Student: The target is glutamate racemase from Syntrophus aciditrophicus: MNKNSPELHPIGVFDSGVGGLTVVRALMERLPFENILYFGDTARVPYGVKSVETINAYARQITEFLLRQEVKLLIIACNTMAAVARQSVESLSPVPVLDVIDAGARRAVAETRTHSVGVIGTPTTINSNAYARAICRLAPETRIFSQACALLVPLVEEGWLDHPVTRLTAQEYLRPVLAEHIDTLVLGCTHYPLLKALLQDVAGPDIHLVDSAEAMADATAELLQVQHLTNPERIPPEYRFYVTDVPLRFQQIGERFLGRSLPGVERVQL

The starting design is a 77-residue minibinder: MEELLFAFVRHFFKNKEESEERLKEAIKRAKDSGEEVTVELELKSKQTGNPYLLTITLRKADDGELEADIDLQRLDQ

This is the structural model for those sequences.
Amino acid sequence: MNKNSPELHPIGVFDSGVGGLTVVRALMERLPFENILYFGDTARVPYGVKSVETINAYARQITEFLLRQEVKLLIIACNTMAAVARQSVESLSPVPVLDVIDAGARRAVAETRTHSVGVIGTPTTINSNAYARAICRLAPETRIFSQACALLVPLVEEGWLDHPVTRLTAQEYLRPVLAEHIDTLVLGCTHYPLLKALLQDVAGPDIHLVDSAEAMADATAELLQVQHLTNPERIPPEYRFYVTDVPLRFQQIGERFLGRSLPGVERVQL
Amino acid sequence: MEELLFAFVRHFFKNKEESEERLKEAIKRAKDSGEEVTVELELKSKQTGNPYLLTITLRKADDGELEADIDLQRLDQ
């Protein structure tokens, strides 16, 4: 096969750590014949406490690495990087760039019937106002209520997905947003799909949860179709996983996020 | 809020006796003085042993209820 056929090239997905594997899982399910390269910058987490300048420098390094792998599309799976580094990535990239914030915002606008939308995420994501701007650009009449949820990422990474402490934490975080009578809640972090059932139970049955990983997978499928980049081969795809560090218990944690057996990871230095 | 803070310290971390006492003192100071109080606790996860810095900033809101800003930072990253 001619390597100059861009539709055969892999989708590049990157995140600050392991959380972006929820996006990879959604892509695998939605696009079972696409090759995927994942990059997780595990040596330099957490990104949520870094300056915007540092996050942009890291995003540029990661982008350059993935472009050398000849990806056909770049996906910014990290909500924090999507919020503050999208332009740095796009300015370097000769291929299309998608991010989870735009995908989540589009899905939220499509799903809301009352035009009252809640957004939860990391402090950096929420304080950037990136979801509110993305939603407002698409549907200026939408009321948006945001809540930073600093404790949810650590709880997920420790495996406390159905623990009473996690439930109490979710209740405290969701209470002010739910009081605004939203009909749609955006899960603005790659970790939060693992809490989806708990968050649904706390929010109640009438609130639509927008899963940013599922929204990203649908947006990716649409872009590949429109740009004629869908891989036409019906053969088992190749999945490659790059990280900058392999911490203790990495395999176990990664499999939790991916929802399946994680193939060997390749450690790289940027 | 107070219930969440103690549940978190008691159930998420090892070595909680001194940390609970420091949290109790900080809560009392915030309620009694009305001033903002910050407490930092270095704790290890009960499940994984991972070290964390738990930072809690407490204040009494206008309605008399206790408010907290909570941050949890992994120390080995």

How does it sit?

Tutor: Its first helix lays Leu4, Phe8, His11 and Phe12 against a largely hydrophobic target surface that includes Leu151, Leu155, Trp160, Val165 and Leu168. The binder's Ser45, Thr48, Asn50 and Tyr52 hydrogen-bond to the target's Glu158, while its third strand rests on the target's Leu151 and Pro154. Every structure and outcome here is computed, and none is measured.

Student: The first round is L4T. The binder's Leu4 packs against the target's Leu168, Thr169 and Glu172. Is that a gain, a loss or neutral?

Tutor: A predicted loss. Thr4 keeps only Leu168, probably being too short and polar to cover the patch.

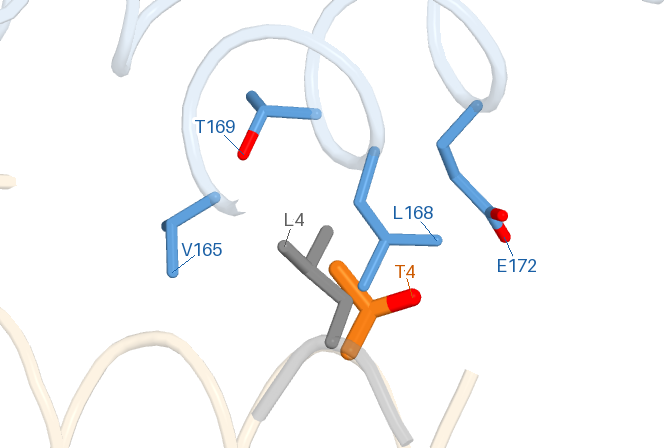
L4T beside the target's Val165, Leu168, Thr169 and Glu172, with the old side chain gray, the new one orange and target residues blue. Throughout, dashed lines are the polar contacts of just the one model drawn; only those that persist from model to model count as bonds in the text.

Student: The binder's Met1 only grazes the target's Glu172. Is binding gained or reduced with M1H?

Tutor: Sharply reduced, in the prediction. His1 grazes the same residue, so the contacts don't explain the drop.

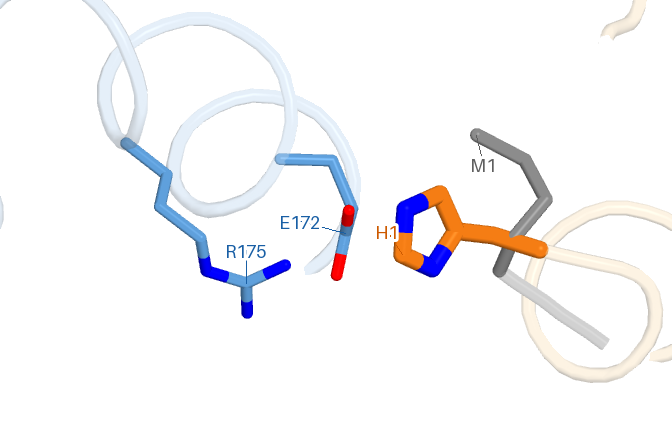
M1H near the target's Glu172 and Arg175.

Student: Leu72, in the binder's third strand, rests on the target's Leu151 and Pro154. Is L72F stronger or weaker than the running best?

Tutor: It's predicted to be weaker. Phe72 touches the same pair, so the cause is unclear; the ring may fit less comfortably.

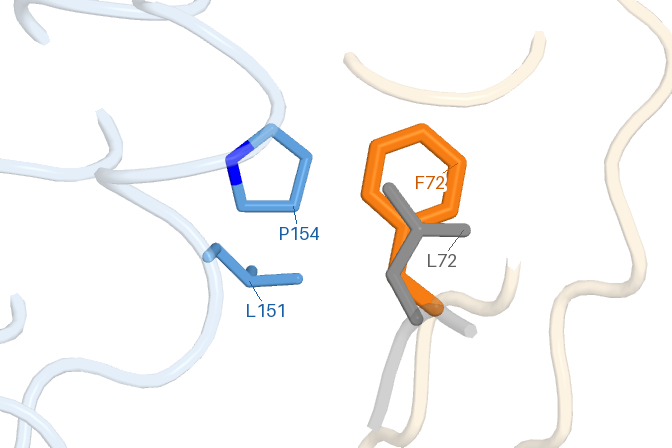
L72F with the target's Leu151 and Pro154.

Student: The binder's Glu3 leans on the target's Leu168. How would you label E3D?

Tutor: Neutral for predicted binding. The shorter Asp3 hardly reaches Leu168, suggesting that this contact adds little.

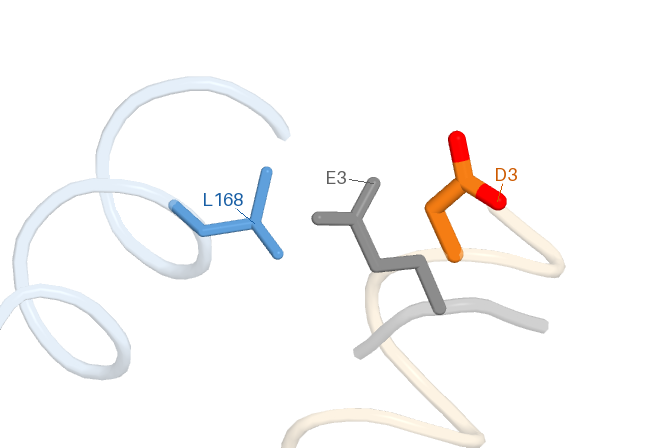
E3D beside the target's Leu168.

Student: The binder's Phe12 packs against the target's Leu155, Glu158 and Trp160. Does F12N gain or reduce binding?

Tutor: It greatly reduces predicted binding. Asn12 keeps only Trp160, which the binder's Ser45 and Gln47 now also lean on. A small polar amide probably covers this greasy surface poorly.

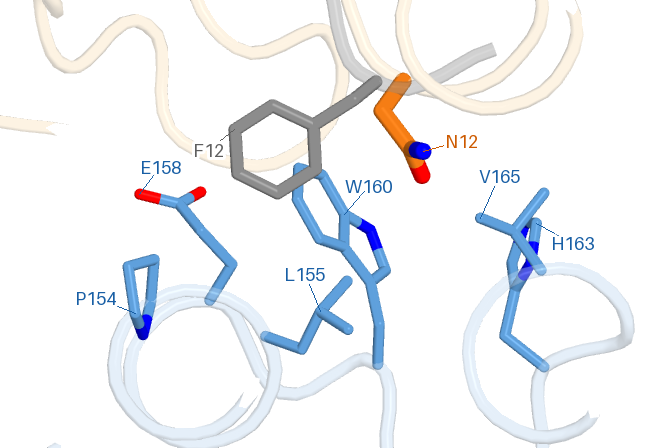
F12N among the target's Leu155, Glu158 and Trp160.

Student: Ser45, in the binder's first strand, hydrogen-bonds to the target's Glu158. Is S45H stronger or weaker?

Tutor: Neither; it's modelled about on par with the running best. His45 loses the bond but packs against Glu158 and Trp160, and the binder's Phe12 picks up the target's Pro154, which may compensate.

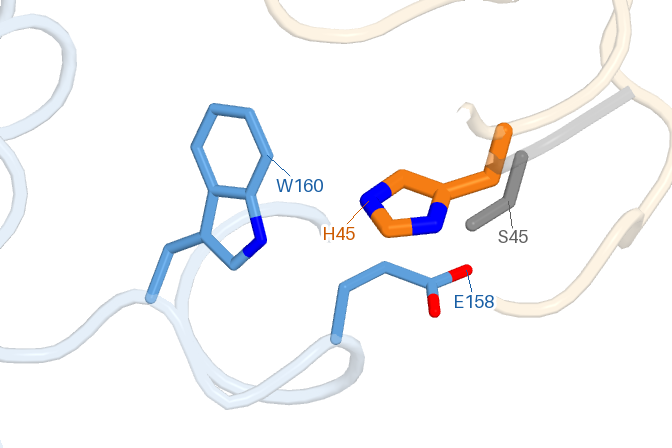
S45H with the target's Glu158 and Trp160.

Student: Tyr52, in the binder's second strand, both hydrogen-bonds to the target's Glu158 and packs against it. Gain, loss or neutral for Y52H?

Tutor: A large predicted loss, although His52 keeps both interactions. The binder's helix contacts shift: Phe12 leaves Glu158 for the target's His163 and Val165, and His11 also meets His163. Tyrosine's longer reach may set a spacing that histidine can't reproduce.

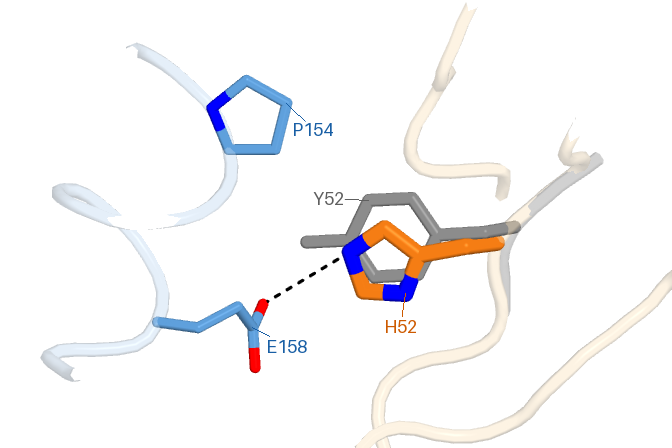
Y52H beside the target's Pro154 and Glu158.

Student: Back to the binder's Phe12, on the target's Leu155, Glu158 and Trp160. Is binding gained or reduced with F12L?

Tutor: Gained, by the prediction, and this becomes the running best. Leu12 keeps Trp160 and trades the other two for the target's His163 and Val165, while the binder's Ser45 and Gln47 settle against Trp160. Leucine stays hydrophobic, unlike asparagine, and its shape seems to suit this corner.

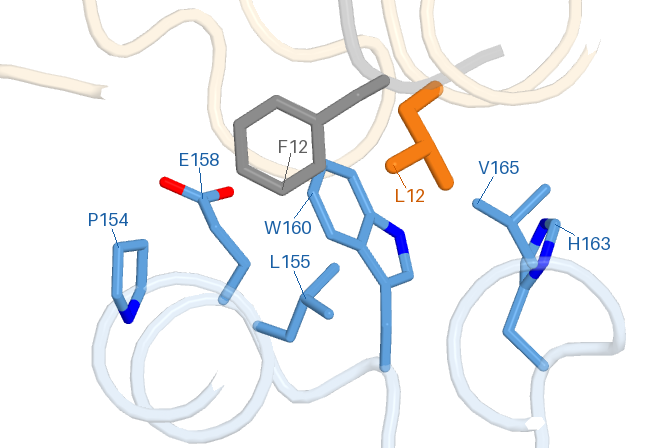
F12L among the target's Leu155, Glu158, Trp160, His163 and Val165.

Student: The binder's loop residue Thr48 hydrogen-bonds to the target's Glu158 and presses against it. Is T48S stronger or weaker than the new running best?

Tutor: About level in predicted strength, so Thr48 stays. Ser48 keeps the bond without the packing, suggesting the methyl group is dispensable.

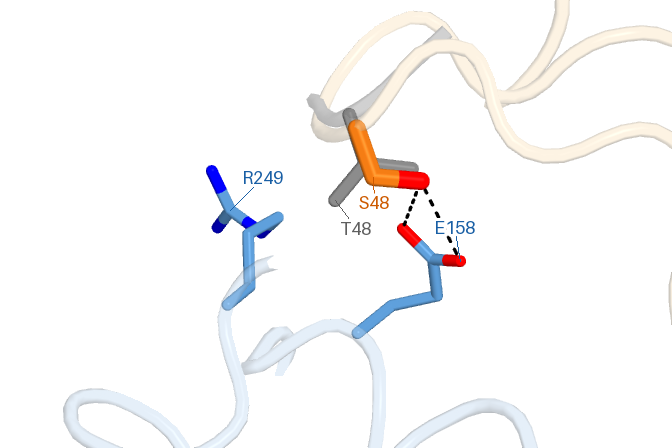
T48S near the target's Glu158 and Arg249.

Student: Gln73, in the binder's third strand, has no lasting contact with the target. What's the label for Q73V?

Tutor: Neutral, as computed. Val73 has none either, which probably explains it.

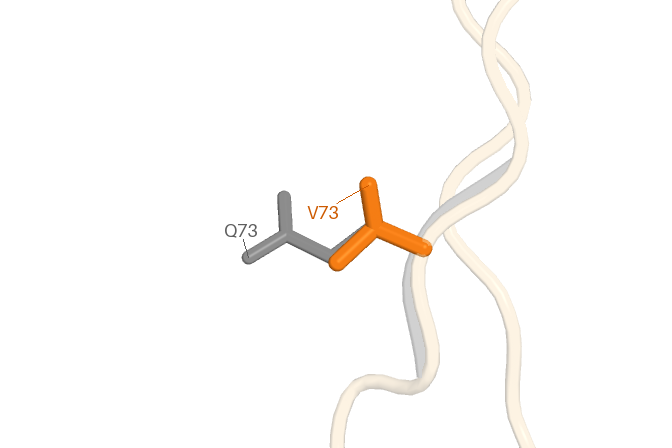
Q73V, with no target residue close enough to draw.

Student: Y52Q replaces the binder's tyrosine that bonds to and packs against the target's Glu158. Is binding gained or reduced?

Tutor: Predicted binding falls steeply, and the variant can't be placed on the target with confidence. Glutamine and histidine can both donate hydrogen bonds, so I infer that tyrosine's size and shape matter too.

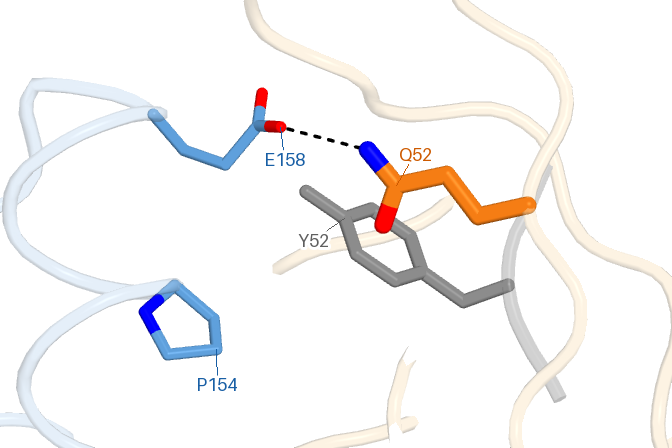
Y52Q with the target's Pro154 and Glu158.

Student: The binder's Phe8 sits against the target's Leu151, Leu155 and Val165. Is F8G stronger or weaker?

Tutor: Far weaker in the model, with no reliable bound arrangement. Glycine removes the ring from the middle of the hydrophobic patch and may also loosen the helix.

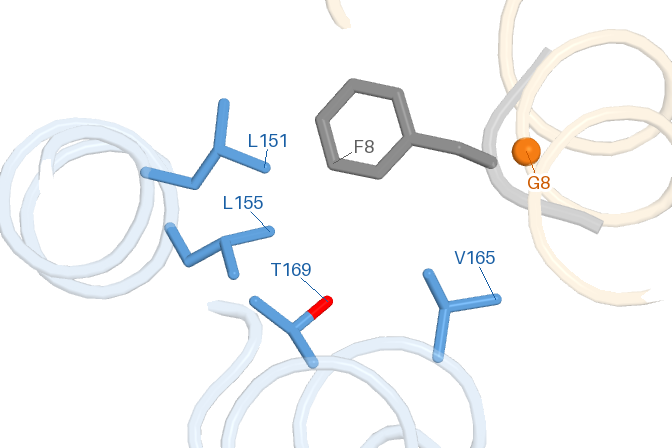
F8G laid onto the earlier design's pose, with the target's Leu151, Leu155, Val165 and Thr169.

Student: The binder's Leu12 touches the target's Trp160, His163 and Val165. Gain, loss or neutral for L12V?

Tutor: A heavy predicted loss. Val12 reaches only Val165. Being hydrophobic is apparently not enough: valine is shorter, and its branching near the backbone suits helices less well.

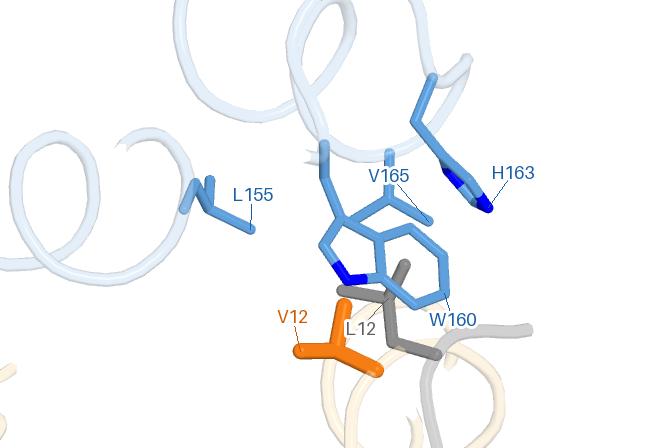
L12V among the target's Trp160, His163 and Val165.

Student: The binder's Leu4 still lies on the target's Leu168, Thr169 and Glu172. Does L4F gain or reduce binding?

Tutor: It gains predicted binding and joins F12L in the running best. Phe4 has the same partners but probably covers them more fully, which fits threonine faring worse than leucine.

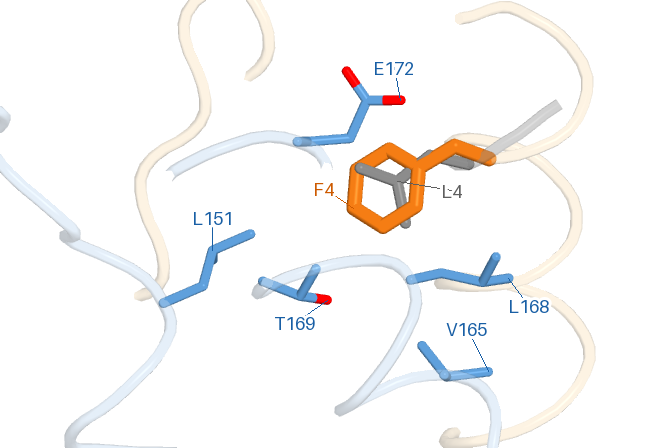
L4F against the target's Leu168, Thr169 and Glu172.

Student: With Phe4 in place, L12F undoes the earlier swap, replacing the leucine on the target's Trp160, His163 and Val165. Stronger or weaker?

Tutor: Weaker, says the prediction, so Leu12 stays. Phe12 returns to the target's Leu155, Glu158 and Trp160. The binder's Phe4 picks up the target's Leu151, but its Ser45 loses Trp160. Leucine seems the better fit with either residue at position 4.

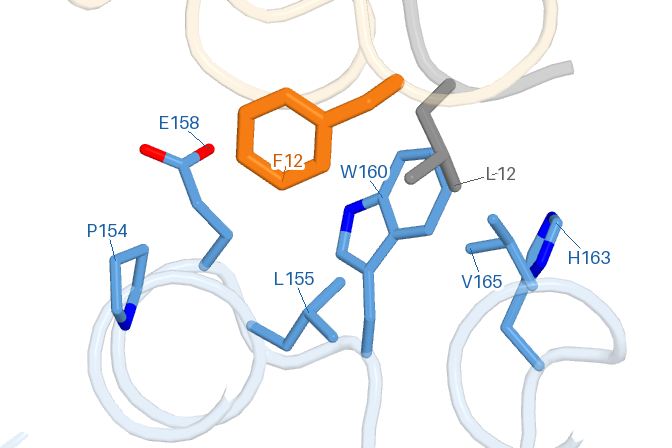
L12F among the target's Leu155, Glu158, Trp160, His163 and Val165.

Student: Asn50, in the binder's second strand, hydrogen-bonds to the target's Glu158. How would you label N50S?

Tutor: Neutral in the model, and it isn't kept. Ser50 only brushes the target's Glu158 and Arg249. The binder's Phe13 meets Trp160 and its Thr48 meets Arg249, but its Arg74 also nears that arginine's like charge. These shifts may cancel out.

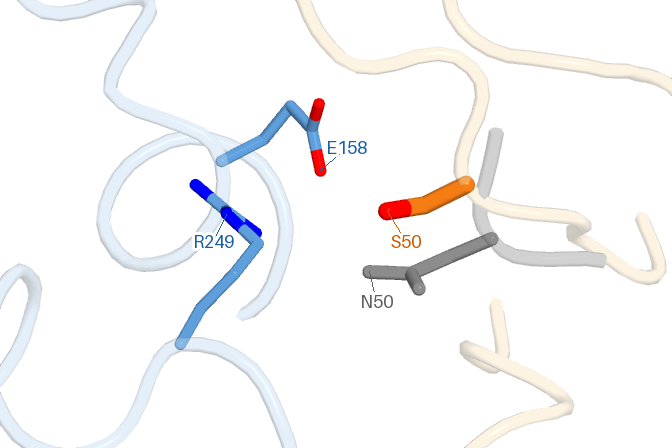
N50S near the target's Glu158 and Arg249.

Student: The binder's loop residue Gln47 rests on the target's Trp160. Is binding gained or reduced with Q47K?

Tutor: Neither; predicted binding is about unchanged, so Gln47 stays. Lys47 keeps Trp160 and adds a hydrogen bond to the backbone of the target's Gly159, perhaps one too exposed to water to be worth much.

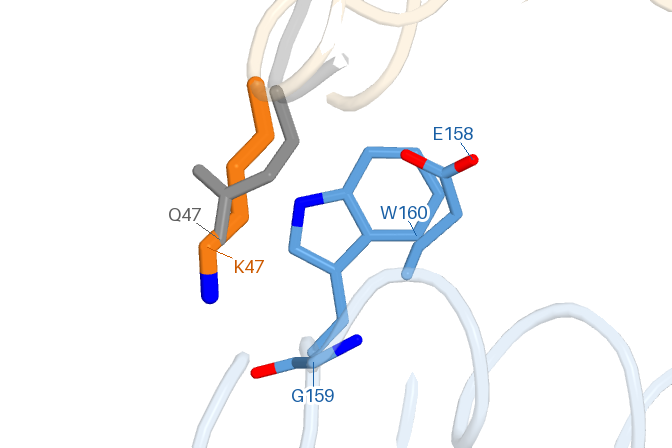
Q47K with the target's Glu158, Gly159 and Trp160.

Student: Which design comes out best overall?

Tutor: The one carrying L4F/F12L, predicted to bind far better than the start, with a confidently modelled interface. Its sequence is: MEEFLFAFVRHLFKNKEESEERLKEAIKRAKDSGEEVTVELELKSKQTGNPYLLTITLRKADDGELEADIDLQRLDQ

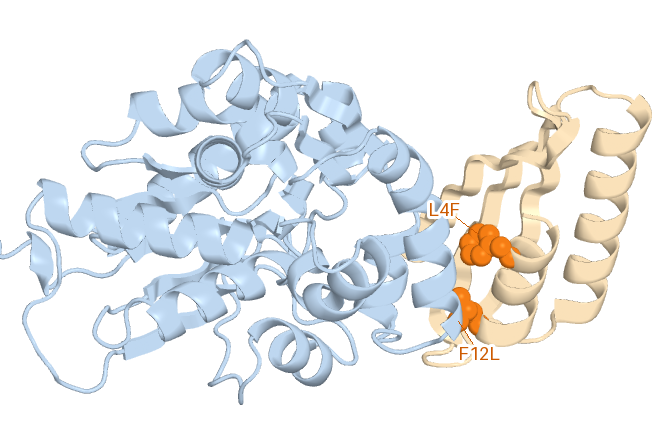
The final complex, with the target pale blue, the binder pale orange and the side chains that differ from the start as orange spheres.

Student: So what does this target want from a binder?

Tutor: The predictions favor a helix with well-fitted hydrophobic side chains: Phe4 over the target's Leu168, Thr169 and Glu172, Phe8 on its Leu151, Leu155 and Val165, and Leu12 against its Trp160, His163 and Val165. They also favor the binder's Tyr52 at the target's Glu158, surrounded by hydrogen-bond donors. The binder's positions 45, 47, 48 and 50 each tolerate the single swap tried, as do 3 and 73.

They disfavor small or polar residues at binder positions 4, 8 and 12, histidine or glutamine at 52 and, for reasons unclear, histidine at 1. Extra bulk helps only in the right place: phenylalanine is favored over leucine at 4, but leucine over phenylalanine at 12 and 72.